Student: The target is a bacterial DNA-binding transcriptional regulator of the MarR family. The site mixes charged side chains with small residues and exposed backbone. How does a minibinder grip such a surface, when displacing water from polar groups carries a cost?

Target: MSDTDTPWLDEQEMTLWRLWLRVQTELPAALGRGLAQDSELSMQDFETLVRLSEAPEGRLRISALAEGMHWERSRLSHHLRRMSGRGLVVKQDCLEDGRGSFVELTDAGRAALGSAAPGHVRIVRSLFFDGLQEDERQALTSFLERVLGRVQT

Starting binder, 72 residues: QLSLDLSSSKSPEAKARMLALYAYYKFFKKNGPTPEGIKFIKKFGKGKGYKDFSEEQKKQLDAIIKELEKLQ

Here is the predicted structure of the unmutated complex.
């Protein structure tokens, strides 16, 4: 009775959904192994460095970085402390207004990113983009944009 | 204090790794090395790309590590 109202996925929809879930687990794992082997950076280190490198003067408020990474503040603080111990970033207190701390990319962190990024991009290209047809790319882009539009409402 | 040699680099990757190692050296020399920092520099410097360093670059890596260990 009640189960007839559930909009269950059909066989083809379930196949796609299961593939999506596997890709979201297995692809980041493969990328992380390559990155660690080549550079001693975790995927989380790399994402942090990329976000900082794209920010003005290589710095962000810790709250903004946590929001962008979808992390809780305490998790990010712990992670940044580990990165700071390796010289990749520094935490800077905002003394003028006293309301928040910034994290800033160091010269060493910028150089580590520059050393790691080419190898990382080659793996991304090899695993995801090689063989992707232009019509597939356009359709996938359009679909993902629609999904994200629904998520962000 | 230690000079940087990029002219002996065997590849663009070796050059980029040496630049990163030198940046780590300057950071830790200025700010004081930590045991975690020295451990990281050793792992980064002697990782996958080590075989692509020239003999001069391998000597520079050893010198960086020794100098930072003295500063502890």
């Amino acid at each position: 009775m009640s189960d007839t109202d559930t909009p269950w996925l059909d066989e083809q929809e379930m196949t796609l959904w299961r593939l999506w879930l596997r890709v979201q687990t297995e692809l980041p794992a493969a990328l992380g192994r390559g990155l660690a082997q080549d550079s001693e950076l975790s995927m989380q280190d790399f994402e942090t460095l990329v976000r900082l490198s794209e920010a003005p003067e290589g710095r962000l408020r810790i709250s903004a970085l946590a929001e962008g990474m979808h992390w809780e503040r305490s998790r990010l603080s712990h992670h940044l402390r580990r990165m700071s111990g390796r010289g990749l970033v520094v935490k800077q207190d905002c003394l003028e207004d006293g309301r928040g701390s910034f994290v800033e990319l160091t010269d060493a962190g910028r150089a580590a990113l520059g050393s790691a990024a080419p190898g990382h991009v080659r793996i991304v290209r090899s695993l995801f983009f090689d063989g992707l047809q232009e019509d597939e790319r356009q359709a996938l882009t359009s679909f993902l944009e629609r999904v994200l539009g629904r998520v962000q409402t | 204090q230690l000079s940087l040699d990029l002219s002996s680099s065997k590849s663009p990757e070796a050059k980029a790794r040496m630049l990163a190692l030198y940046a780590y050296y300057k950071f830790f020399k200025k700010n004081g090395p930590t045991p975690e920092g020295i451990k990281f520099i050793k792992k980064f410097g002697k990782g996958k790309g080590y075989k692509d360093f020239s003999e001069e670059q391998k000597k520079q890596l050893d010198a960086i590590i020794k100098e930072l260990e003295k500063l502890q």

Tutor: We can compare mutations, each made on the best design so far. All structures and binding effects here are computed, not measured.

Student: Does Y24V, in the binder's first helix, damage binding?

Tutor: It doesn't; predicted binding improves, and the mutation is kept. Tyr24 lies against the target's Leu88 and Ala108, while valine retains only Ala108. However, the binder's Phe28 now reaches target Gly87, and its Phe40 reaches target Leu88. Removing the ring may let these neighbours settle closer.

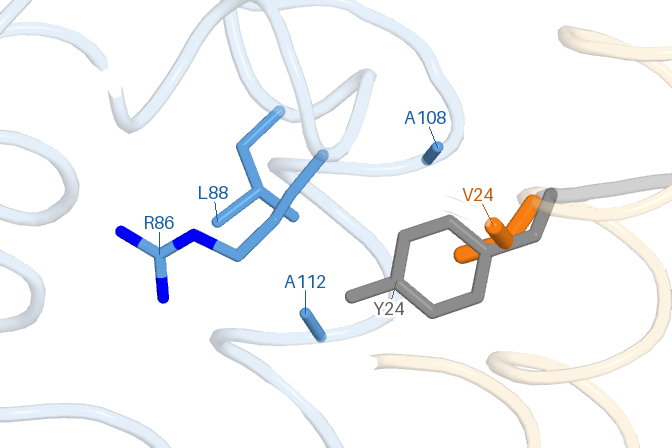
Y24V, with the old side chain gray, the new one orange, and target Arg86, Leu88, Ala108 and Ala112 blue. Throughout, dashed lines are the polar contacts of just the one model drawn; the text follows the consensus of the predictions, so the two can differ.

Student: Which way does affinity move with A23E, next door?

Tutor: Hardly anywhere in the prediction, so Ala23 stays. Alanine touches target Ala108, and glutamate extends to target Asp107 and Ala111 too. Repulsion from the negative Asp107 may cancel the added contact.

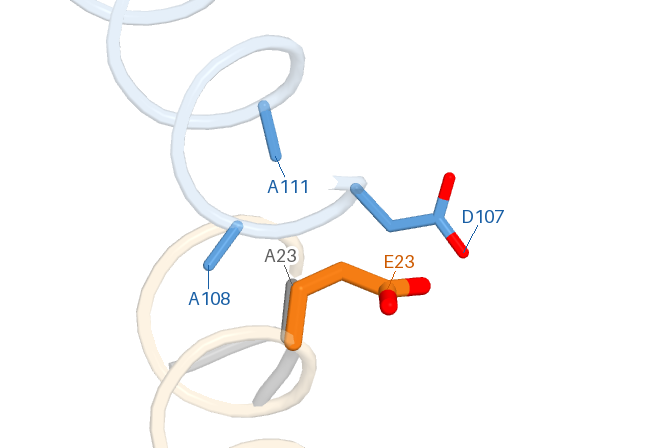
A23E beside target Asp107, Ala108 and Ala111.

Student: Is binding lost with E13K, earlier in that helix?

Tutor: Yes, predicted binding declines. Glu13 forms a salt bridge with target Arg122. Lysine pairs with target Asp38 instead, but brings a positive charge near Arg122, apparently a poor exchange.

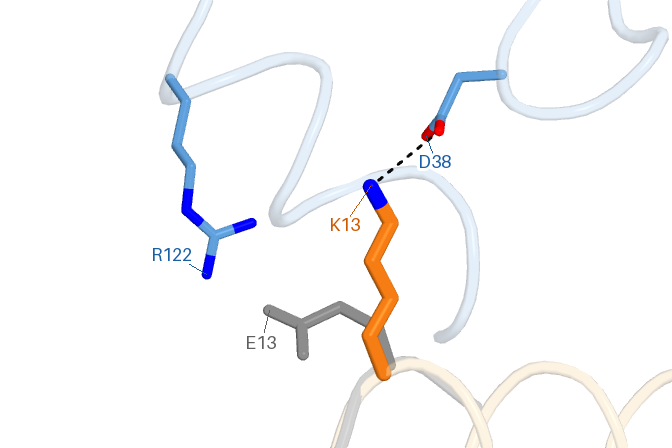
E13K with target Asp38 and Arg122.

Student: Does F28V, also in the first helix, harm binding?

Tutor: It does; modelled binding suffers greatly. Phe28 rests against target Arg86 and Gly87, whereas the valine variant cannot be placed reliably. A short, branched side chain probably cannot cover the same surface.

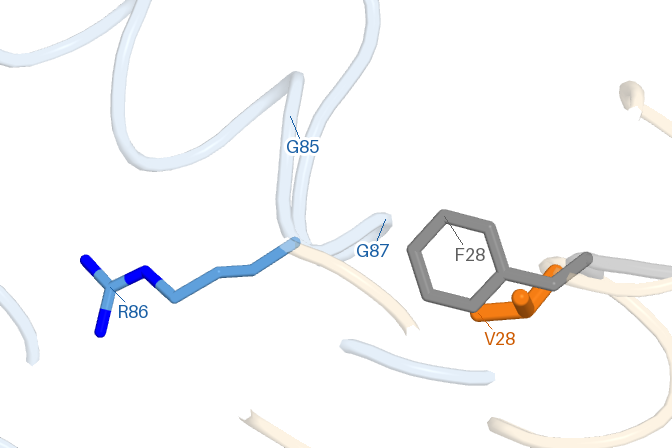
F28V near target Gly85, Arg86 and Gly87.

Student: Where does E36D, in the second helix, take affinity?

Tutor: Downward, by the computation. Aspartate keeps the charge on a shorter side chain, and both residues only graze target Gly85 and Arg86. The contacts don't explain this loss.

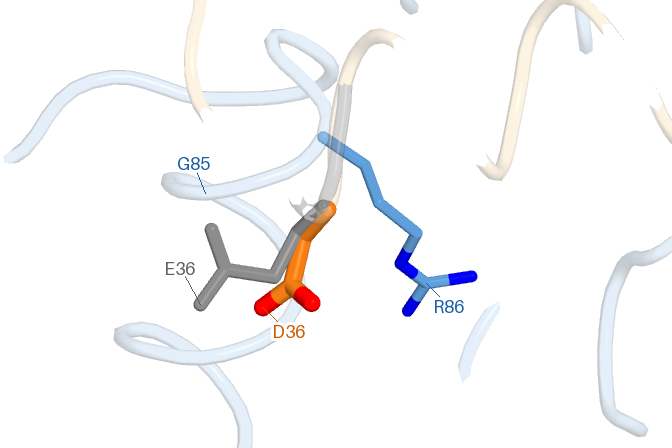
E36D alongside target Gly85 and Arg86.

Student: Does T34V, in the loop between those helices, cost any binding?

Tutor: Yes, predicted binding falls steeply. Thr34 hydrogen bonds to the backbone of target Gly85, and with valine no dependable arrangement emerges. Valine has much the same shape but no hydroxyl, which suggests that this bond matters.

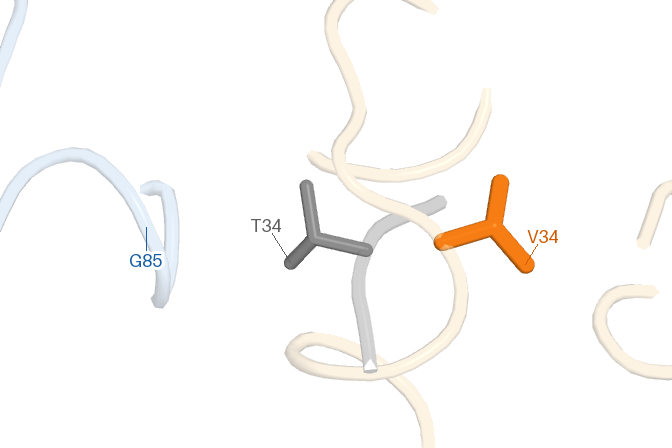
T34V laid onto the earlier design's pose, with target Gly85.

Student: Back in the first helix, is F28Q damaging?

Tutor: It is; expected binding is far weaker. The ring that covers target Arg86 and Gly87 is gone, and the binder's placement becomes uncertain. Since neither polar glutamine nor nonpolar valine substitutes, the broad, flat face seems important.

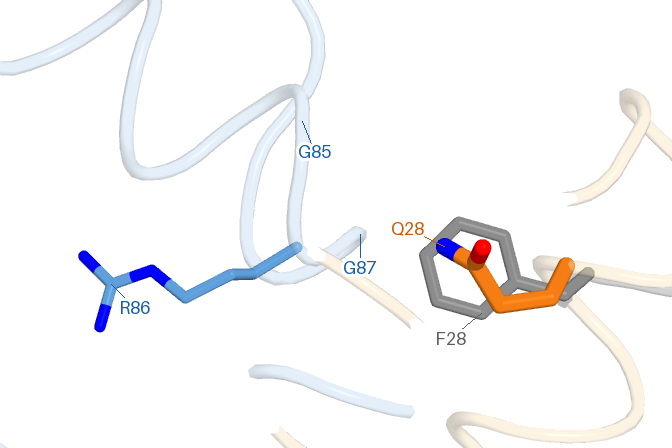
F28Q with target Gly85, Arg86 and Gly87.

Student: Which direction does affinity go with F40S, in the second helix?

Tutor: Sharply downward in the model. Phe40 contacts target Glu40, Leu41, Arg86 and Leu88, while serine reaches only Arg86. Even charged side chains have nonpolar stems that a ring can lean on, and serine likely leaves that space unfilled.

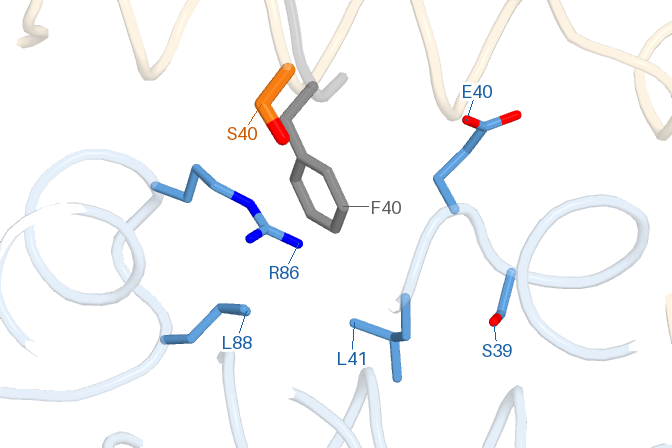
F40S among target Ser39, Glu40, Leu41, Arg86 and Leu88.

Student: Is binding lost when V24N and F28Y come together in the first helix?

Tutor: Yes, a large decline is predicted. Val24 touches target Ala108 and Phe28 covers target Arg86 and Gly87, but the variant has no trustworthy bound structure. Both mutations add polar groups that may be costly to bury, and this round cannot separate their effects.

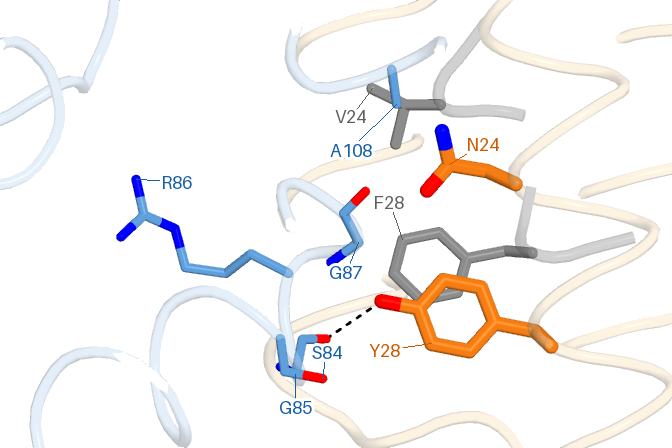
V24N and F28Y near target Gly85, Arg86, Gly87 and Ala108.

Student: Do A16S and F27Y, along the same helix, hurt binding?

Tutor: They do; computed binding suffers. Ala16 sits against target Ser115, whereas serine only brushes it and target Gly114. Tyr27 keeps phenylalanine's contacts with target Gly87, Val90 and Thr106. The looser fit makes A16S a suspect, though the pair cannot establish that.

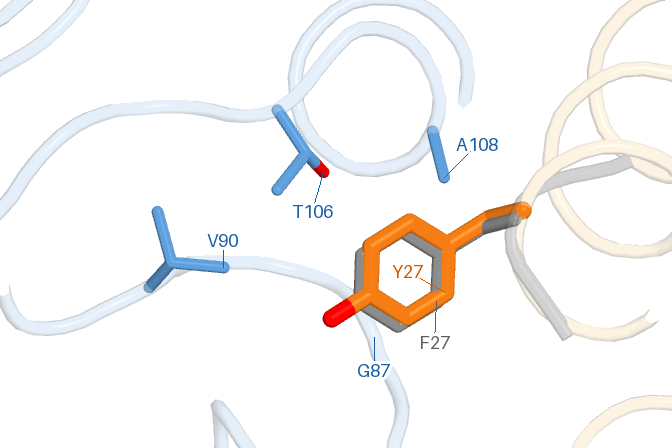
F27Y with target Gly87, Val90, Thr106 and Ala108.

Student: How does affinity move with F40Y?

Tutor: Strongly upward in the prediction, so Tyr40 joins Val24 in the best design so far. The ring still meets target Glu40, Arg86 and Leu88, though no longer Leu41. Unlike serine, tyrosine offers a hydroxyl while retaining the ring, which may suit these partly polar surroundings. The contacts alone don't account for so large a gain.

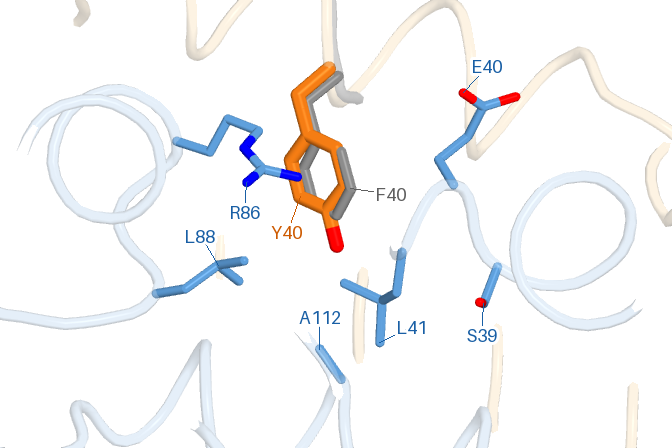
F40Y among target Ser39, Glu40, Leu41, Arg86 and Leu88.

Student: Is any binding lost with F27Q?

Tutor: Yes, modelled binding drops a long way. Phe27 spreads over target Gly87, Val90 and Thr106, and with glutamine it is unclear how the binder sits. A flexible amide is presumably a poor cover for this largely nonpolar patch.

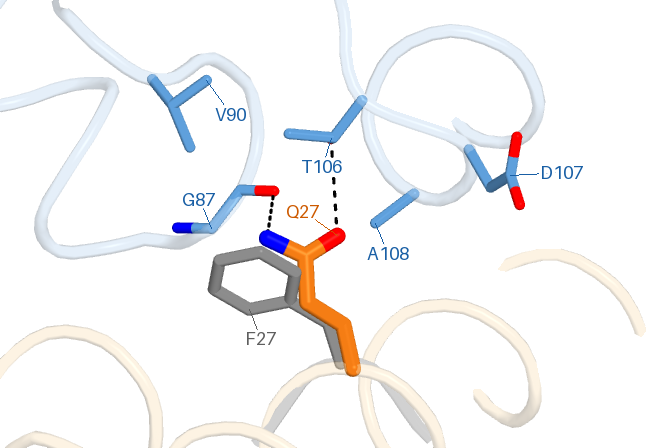
F27Q near target Gly87, Val90 and Thr106.

Student: Do V24M and F27N together damage binding?

Tutor: They do, severely, according to the prediction. Met24 keeps valine's contact with target Ala108, but Asn27 loses target Val90 and Thr106 and scarcely reaches Gly87. Elsewhere, binder Tyr40 gains a hydrogen bond to the backbone of target Ser39 but leaves target Leu88, and binder Phe44 leaves target Glu40. Losing the ring is a plausible cause, given F27Q, but methionine may contribute.

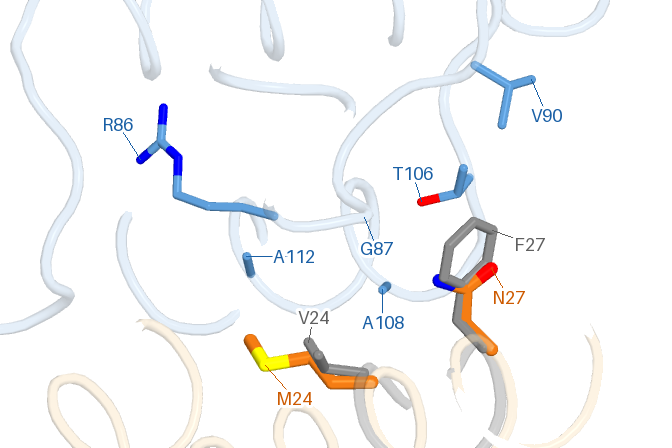
V24M and F27N with target Gly87, Val90, Thr106 and Ala108.

Student: Which way does affinity go with F27Y alone?

Tutor: Nowhere much; predicted affinity stays put, and Phe27 remains. Tyrosine holds on to target Gly87 and Thr106 while losing Val90, so either ring seems adequate. That points further toward A16S in the earlier pair, although that design lacks Tyr40.

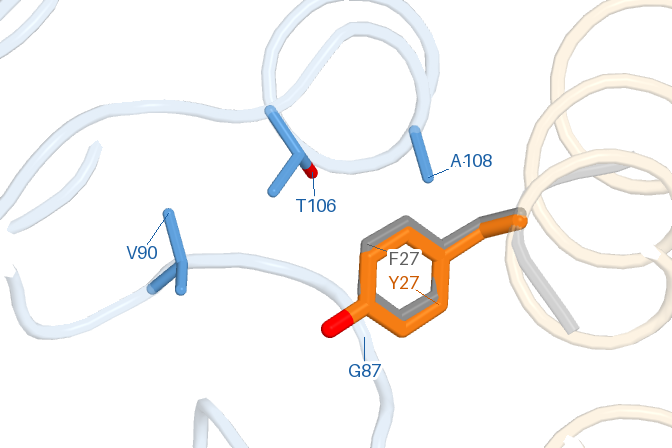
F27Y beside target Gly87, Val90, Thr106 and Ala108.

Student: Is binding lost with A23E plus V24L?

Tutor: No, a gain is predicted, and both are carried forward. Glu23 again adds target Asp107 and Ala111 to alanine's contact with Ala108, despite the neighbouring like charge. Leu24, like valine, touches target Ala108. Since A23E alone changes little in an earlier design, leucine or the combination may improve the fit, but no round isolates V24L.

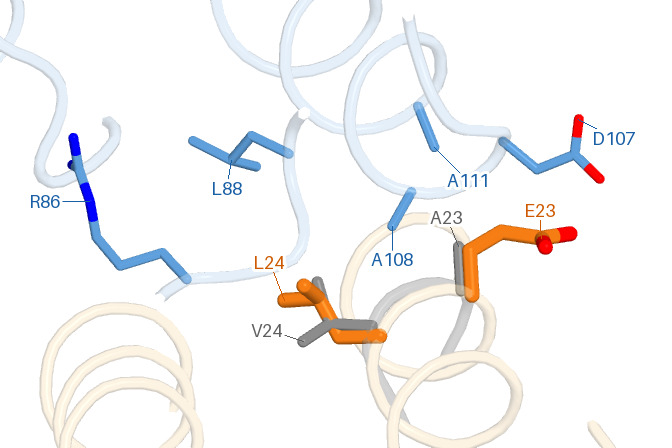
A23E and V24L near target Leu88, Asp107, Ala108 and Ala111.

Student: Does E23V then impair binding?

Tutor: It does; computed binding suffers heavily, so Glu23 stays. Valine touches the same target residues, Asp107, Ala108 and Ala111, and removes the like charge, so the contacts give no explanation. Valine favors helices less than alanine or glutamate does, which might matter at this position.

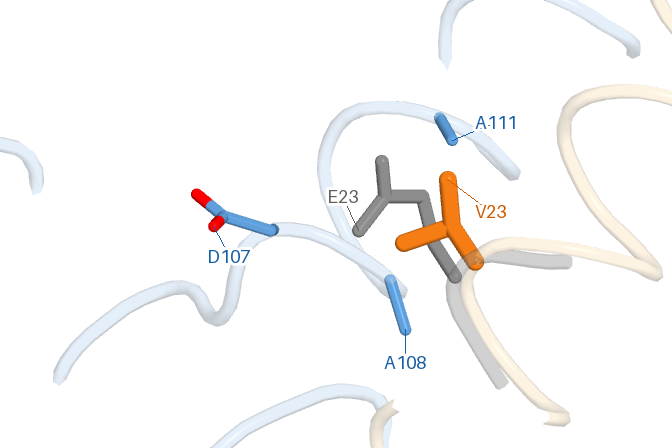
E23V beside target Asp107, Ala108 and Ala111.

Student: Which design is best overall?

Tutor: The one carrying A23E, Y24L and F40Y relative to the start. Its predicted binding is far better, and its interface is modelled with confidence.

Final binder: QLSLDLSSSKSPEAKARMLALYELYKFFKKNGPTPEGIKYIKKFGKGKGYKDFSEEQKKQLDAIIKELEKLQ

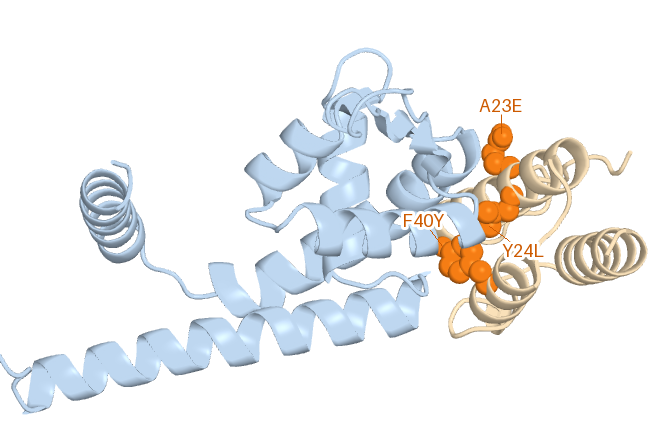
The final complex, with the target pale blue, the binder pale orange, and the side chains from A23E, Y24L and F40Y as orange spheres.

Student: What does this target want from a binder?

Tutor: The predictions favor aromatic rings around target Arg86, Gly87 and Leu88: phenylalanine or tyrosine at binder position 27, phenylalanine at 28 and tyrosine at 40. They also favor binder Thr34 bonding to the backbone of target Gly85, and binder Glu13 pairing with target Arg122. Facing target Ala108, they prefer an aliphatic residue at binder position 24, with Leu24 beside Glu23 faring best.

On the binder, they argue against replacing those rings with smaller side chains, removing the hydroxyl at 34, reversing the charge at 13, shortening Glu36 or putting valine at 23. More tentatively, they favor leaving Ala16 alone.